# A minibinder against an HTH LytTR-type domain

The target is an HTH LytTR-type domain-containing protein from Tetragenococcus osmophilus.

Target sequence: MIMVNMEEILAIEASKGVTKIYTKTKTYQTQTSLTYWQQKLDKQMFMRVHRSFVVKIDEIQEIQPWFNHTYRLTLTGDLKIPVSRSYLKSFREKVGI

Starting binder: EEMPTIRVKRVVIDGEIYFIAYSIDPDGWVRVSFNKRQRERAEEILRELRRAFGPDARFKIIR

Modelled complex:
Amino acid sequence: MIMVNMEEILAIEASKGVTKIYTKTKTYQTQTSLTYWQQKLDKQMFMRVHRSFVVKIDEIQEIQPWFNHTYRLTLTGDLKIPVSRSYLKSFREKVGI
Amino acid sequence: EEMPTIRVKRVVIDGEIYFIAYSIDPDGWVRVSFNKRQRERAEEILRELRRAFGPDARFKIIR
Repeated sequence: MIMVNMEEILAIEASKGVTKIYTKTKTYQTQTSLTYWQQKLDKQMFMRVHRSFVVKIDEIQEIQPWFNHTYRLTLTGDLKIPVSRSYLKSFREKVGI
Repeated sequence: EEMPTIRVKRVVIDGEIYFIAYSIDPDGWVRVSFNKRQRERAEEILRELRRAFGPDARFKIIR
């Protein structure tokens, strides 16, 4: 069992049967689902932006226009995460864009 | 024509968390975009942003 400090989490990615937890120091892998993490994490600070990604909103450093009228986010540590079309409305409303 | 980087600032007012998108234009103005919820609290949000950016910060609200 790996104990992860929630304040260090940048983003969580679901990828082919594993879930990657990106933190400021290292990346952890776990078998728990993206949905589990979405429900466990503080909904005021974390948000799902893609079927495969949950991000900590405070760690977003840049929002760039991207293909098909979507966005690409750059987080702390130069981590690049897409905002997919299904999540655009909620994302825009959350950050006011 | 180059668009400034859009960034996010967290603001807390009465226990409510707001995430504010902003950029800094070439003239040094902090350009801020508000949704409906944020516009209802705009004066309070700008006050908190001024505390974070300093008393000389200049703000434009771009909708």

All structures and binding outcomes here are computer predictions, not measurements.

## Strand 1 and the neighbouring contacts

The first design makes the binder edits I6V and R7L in strand 1. I6 packs against target I63 and shares a backbone hydrogen bond with it, while R7 grazes target Q61. The pair is predicted to impair binding, and the starting binder remains the incumbent. No reliable pose emerges; a shorter side chain or lost charge could be responsible.

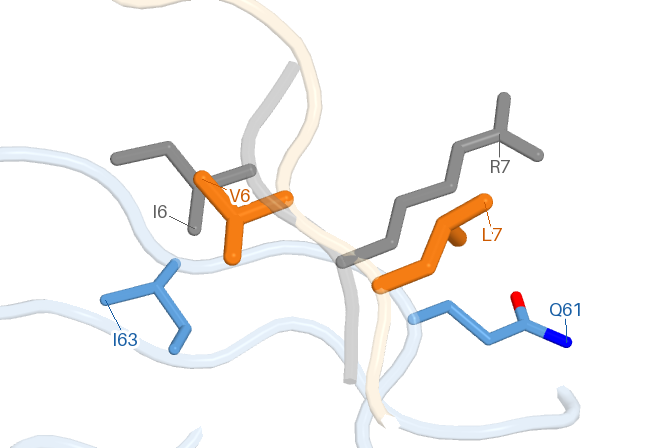
I6V and R7L near target Q61 and I63, with old side chains gray, new ones orange and target residues blue. In every panel, a dashed line is a polar contact in that particular model; some don't hold up in repeat predictions, and the text doesn't count them.

Next come I20V and N35D. I20, in strand 2, brushes target V95; loop residue N35 hydrogen-bonds to the backbone of target E93 and rests on G96. Predicted binding falls sharply, leaving no dependable pose. Aspartate lacks asparagine's hydrogen-bond donor and would bring negative charge near E93, a plausible cause, though I20V may contribute.

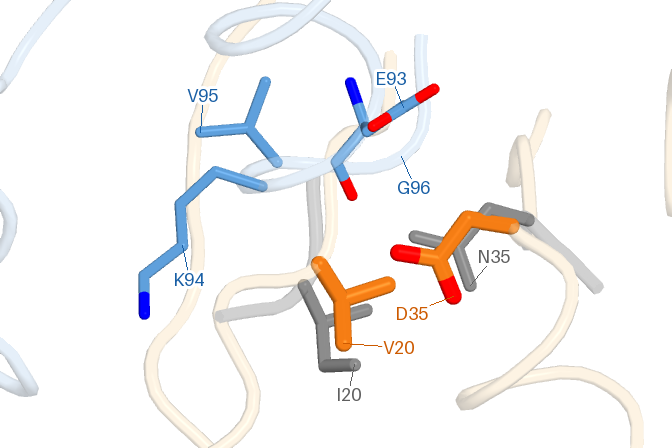
N35D and I20V beside target E93, K94, V95 and G96.

R7S and N35K revisit the light touch on target Q61 and the bond to target E93. Predicted binding is essentially unchanged, so the incumbent stays. S7 hydrogen-bonds to the Q61 backbone, while K35 gives up E93 and lies against target G96 and I97. Binder F19 also reaches target V95, and binder Q38 bonds to the target K94 backbone. Gains and losses may cancel.

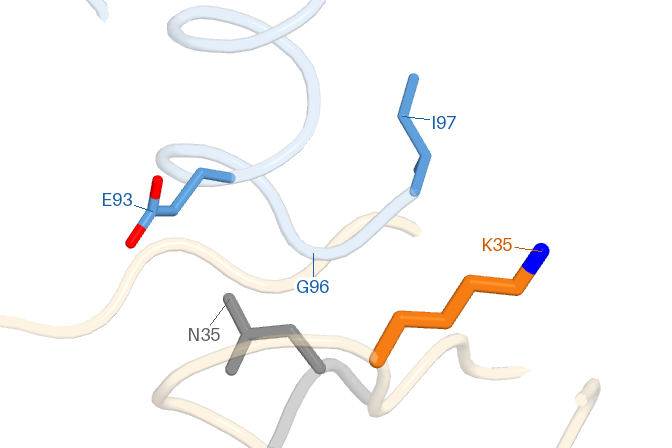
N35K with target E93, G96 and I97.

## Strand 2 and the surface around target I57

The next design combines P4R, F19W and S33P. Loop residue P4 has no lasting contact, F19 in strand 2 sits against target M45, I57, D58 and K94, and S33 in strand 3 hydrogen-bonds to the target G96 backbone. This is predicted to improve binding, and all three edits enter the incumbent.

W19 keeps phenylalanine's partners, adds target V95 and hydrogen-bonds to the target Q44 backbone. R4 finds no steady partner, P33 only skims target G96 and I97, and binder V8 and R10 lose some packing. Tryptophan's larger ring and NH donor probably explain the gain, although no design isolates that edit.

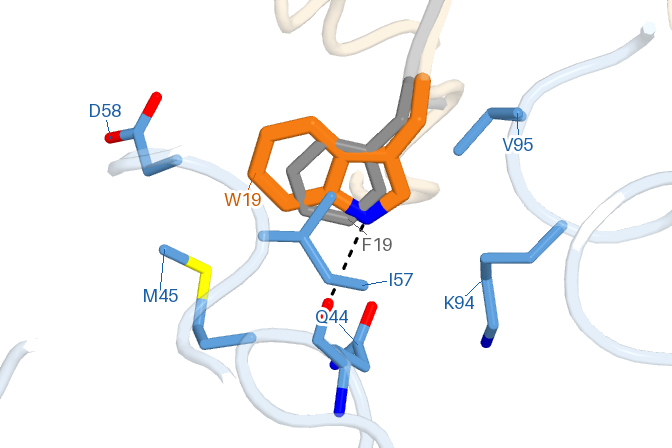
F19W among target Q44, M45, I57, D58, K94 and V95.

I13V, W19Y and F59V alter that tryptophan and two strand residues without lasting target contacts. Together they are predicted to impair binding severely. Y19 keeps the bond to target Q44 but loses M45, while binder R10 regains packing on target D58. The bond alone seems insufficient, though shrinking the other side chains could also unsettle the fold.

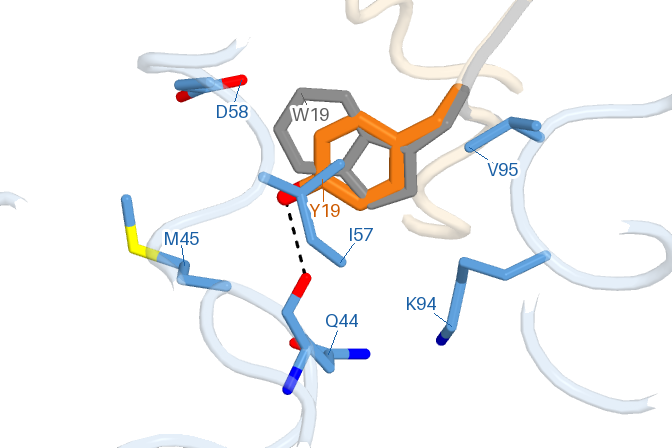
W19Y with target Q44, M45, I57, D58, K94 and V95.

W19F returns phenylalanine to the patch between target Q44 and V95, alongside D27E in a loop with no steady contact. The result is a large predicted loss, with no trustworthy pose. Phenylalanine cannot donate the bond to Q44, but the starting binder docks with it, so D27E or the earlier edits may matter too.

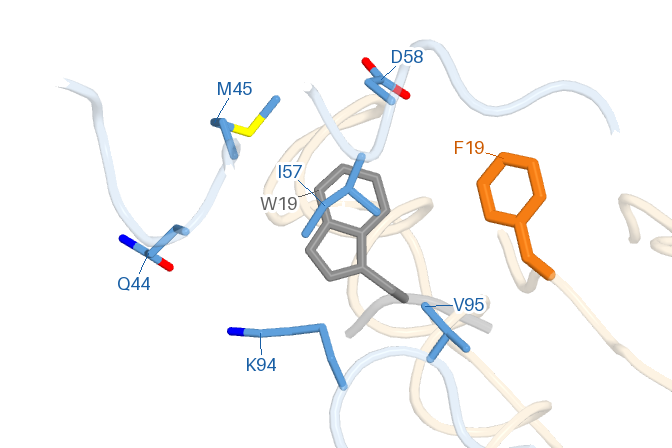
W19F laid onto the earlier design's pose, with target Q44, M45, I57, D58, K94 and V95.

I17V and W19H change both strand 2 residues that meet target Q44, I17 by packing and W19 by hydrogen bonding. Binding is predicted to suffer badly, and the placement becomes uncertain. Both replacements are smaller and probably cover too little nonpolar surface.

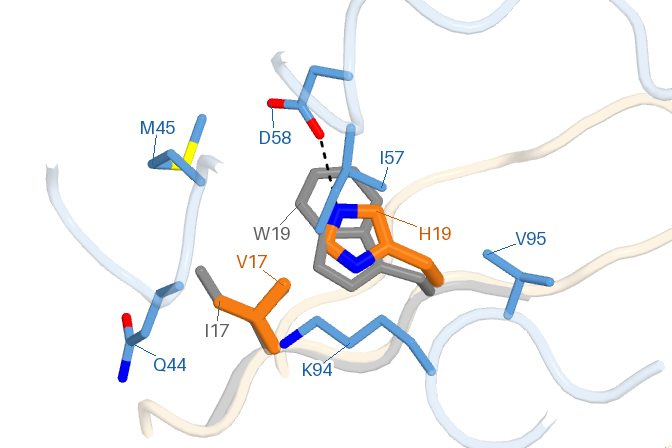
W19H and I17V near target Q44, M45, I57, D58, K94 and V95.

I17T and I20Y replace the isoleucines that lean on target Q44 and graze target V95. They are predicted to impair binding greatly, with no convincing pose, and the incumbent stands. Threonine offers less nonpolar surface, and tyrosine may crowd its surroundings; their effects cannot be separated.

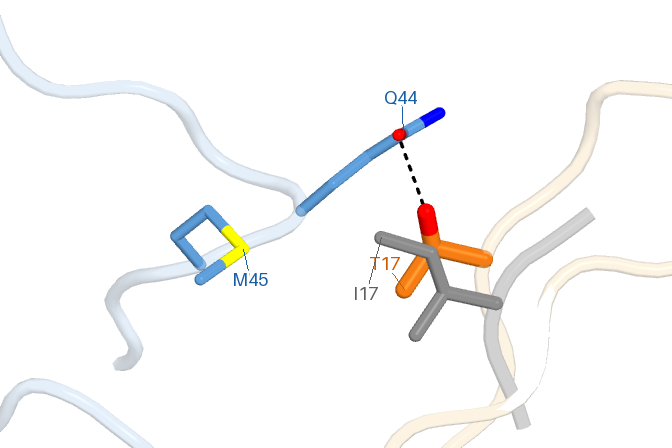
I17T beside target Q44 and M45.

## Contacts from target I60 to I97

I6R comes with F34M. I6 holds target I63 through backbone and side chain, while loop residue F34 just reaches target G96. The design is predicted to improve binding and becomes the incumbent. R6 preserves the backbone bond but packs on target I97, and M34 remains a glancing contact. Arginine's longer reach may help, though the credit is shared.

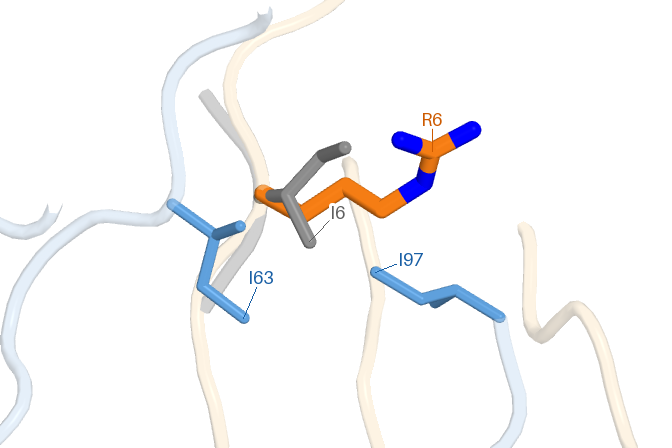
I6R with target I63 and I97.

R6Y, W19F and Q38Y follow. R6 touches target I63 and I97, W19 spans the patch from target Q44 to V95, and helix residue Q38 skims target K94, V95 and G96. The combination is predicted to impair binding and is dropped.

Y6 keeps the backbone bond and packs on I63 and I97. Y38 bonds to the K94 backbone and covers V95 and G96, and binder V8, A21 and P33 gain packing. However, F19 loses Q44 and V95, and binder I17 also leaves Q44. Those losses apparently outweigh the additions.

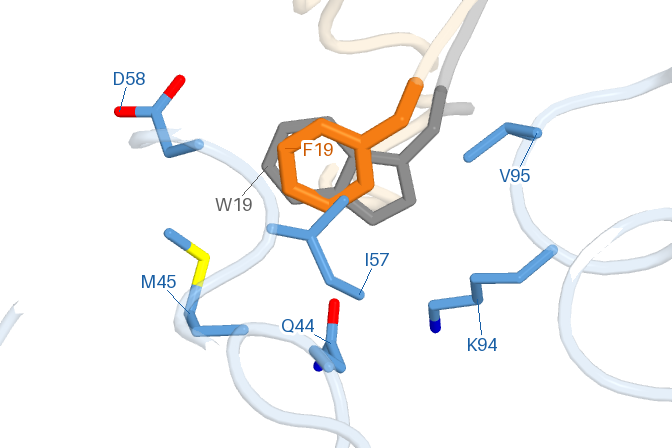
W19F against target Q44, M45, I57, D58, K94 and V95.

Another design makes R4M, T5L and R10D. R4 brushes target I63 and P65, T5 rests on target E62, and R10 forms a salt bridge with target D58. Predicted binding drops steeply, without a credible pose. Aspartate at 10 would turn attraction into repulsion, a likely contributor, and leucine may suit acidic E62 poorly.

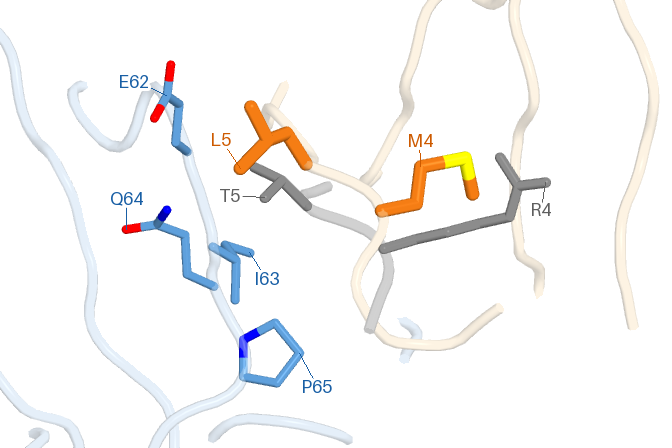
T5L and R4M near target E62, I63, Q64 and P65.

V8L changes a strand 1 residue lying against target I63, and R51K a helix residue with no persistent contact. The pair is predicted to improve binding, and both edits are carried forward. L8 now packs on target I60 and V95, while K51 stays uninvolved. Leucine probably reaches further into this hydrophobic patch.

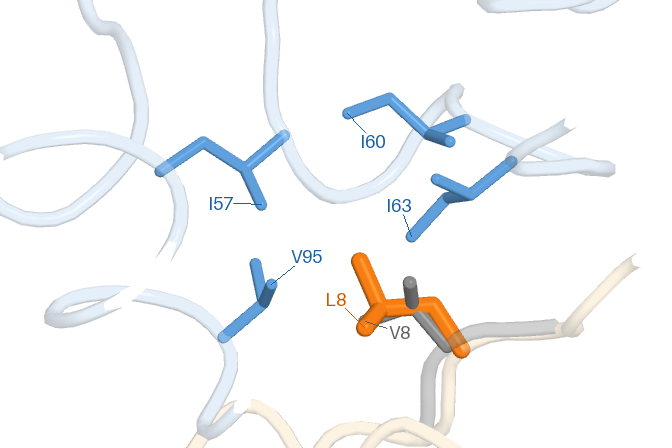
V8L among target I57, I60, I63 and V95.

E2A, R7L and L8I come next. E2 grazes target P65, R7 now forms a salt bridge with target E62, and L8 contacts target I60 and V95. The design is predicted to impair binding heavily, and no pose is secure. R7L removes the salt bridge, while isoleucine, branching nearer the backbone, may fit worse than leucine. Because serine was tolerated at 7 earlier, lost charge may not be the whole explanation.

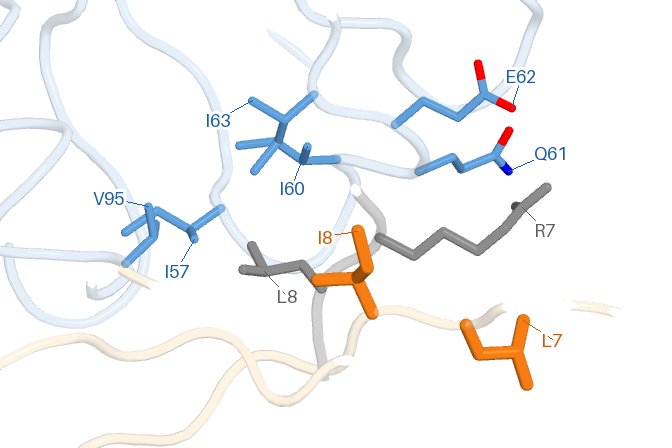
L8I and R7L laid onto the earlier design's pose, with target I57, I60, Q61, E62, I63 and V95.

## The surrounding scaffold and the contact strands

I13V, F53L and I61V shorten binder residues in strand 1, the helix and strand 4, none in steady contact with the target. Predicted binding holds level, and the incumbent is kept. The replacements make no lasting contacts either. Binder A21 loses its backbone bond to target V95, and the contacts do not explain why this costs so little.

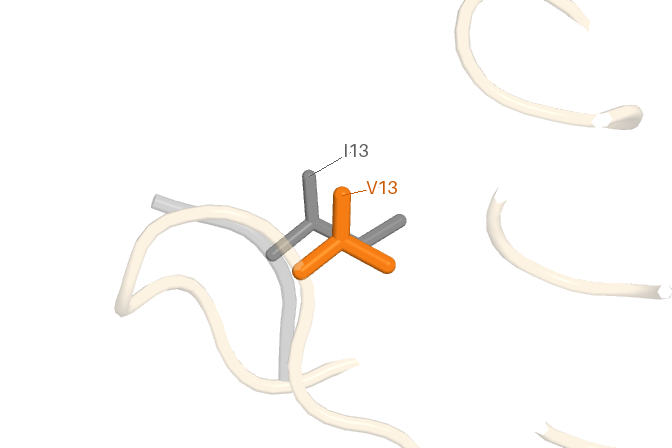
I13V, with no target residue close enough to draw.

R6S changes the residue that bonds to target I63 and packs on I97; R63E reverses the charge of the binder's last residue, which has no stable partner. These edits are predicted to impair binding substantially. The binder adopts a different pose, with S6 merely brushing target P65 and binder E63 unengaged. Serine may be too short to hold strand 1 in place, though the charge reversal could contribute.

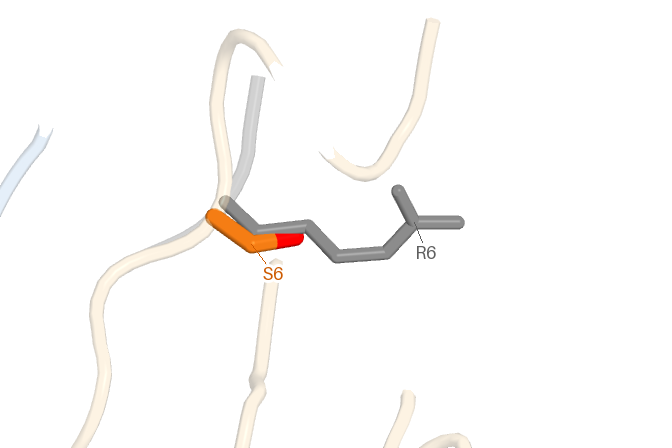
R6S, with the old binder laid onto the new pose and no target residue close enough to draw.

K36E and E43R reverse charges on the helix, accompanied by I61V in strand 4. None of the old residues holds a target contact. Predicted binding stays about the same, as does the incumbent. The new side chains also lack partners, which probably explains the tolerance.

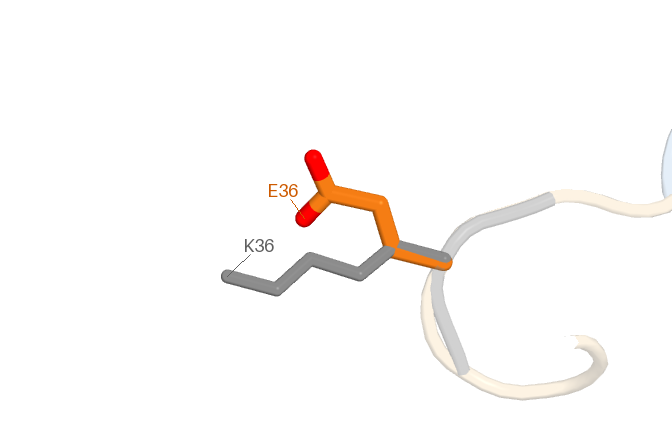
K36E, with no target residue near enough to show.

E2Y, I17F and W19R alter the light touch on target P65, the packing on target Q44 and the tryptophan's broad patch. A large loss of binding is predicted, and the edits are discarded. Y2 has no steady contact, F17 adds target M45, and binder R10 packs on target D58. R19 keeps Q44, I57 and V95 and forms a salt bridge with D58, but no longer packs on M45, D58 or K94. A charge pair seems a poor substitute for the broad ring, though the other edits may share responsibility.

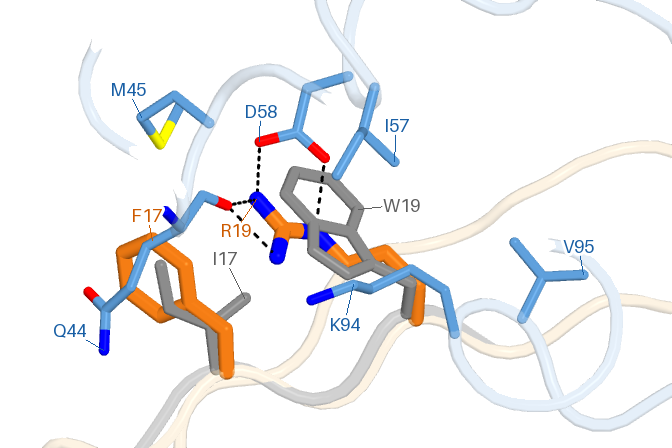
W19R and I17F with target Q44, M45, I57, D58, K94 and V95.

## What this target wants

The best design carries P4R, I6R, V8L, F19W, S33P, F34M and R51K. It is predicted to bind far better than the start, with a confidently modelled interface.

Final binder: EEMRTRRLKRVVIDGEIYWIAYSIDPDGWVRVPMNKRQRERAEEILRELRKAFGPDARFKIIR

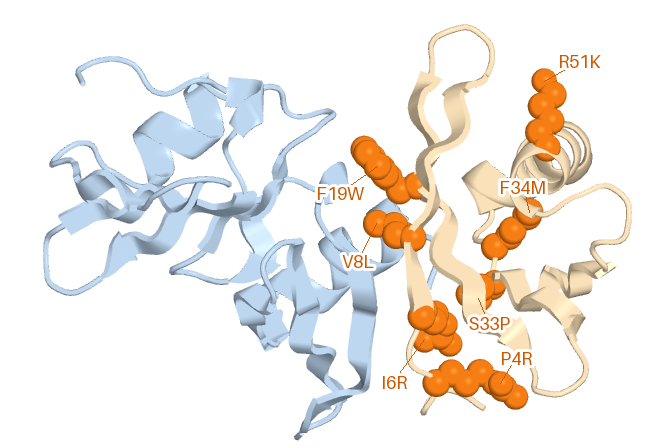
The final complex, with the target pale blue, the binder pale orange and side chains that differ from the start as orange spheres.

The predictions favor tryptophan at binder position 19, combining broad packing on target M45, I57, D58, K94 and V95 with a hydrogen bond to Q44. Beside it, they favor isoleucine at 17. In strand 1, they favor a long side chain at 6 reaching target I97, and leucine at 8 against target I60 and V95.

Backbone bonds from binder R6 to target I63 and from binder A21 to target V95 align the partners. Binder T5 and R7 meet acidic target E62, while position 35 accommodates asparagine or lysine near target G96.

The predictions disfavor replacing W19, shortening 6 or 17, placing leucine at 7, and putting aspartate at 10 or 35 near the target's acidic residues. Each of these edits came with others, so the preferences remain inferences.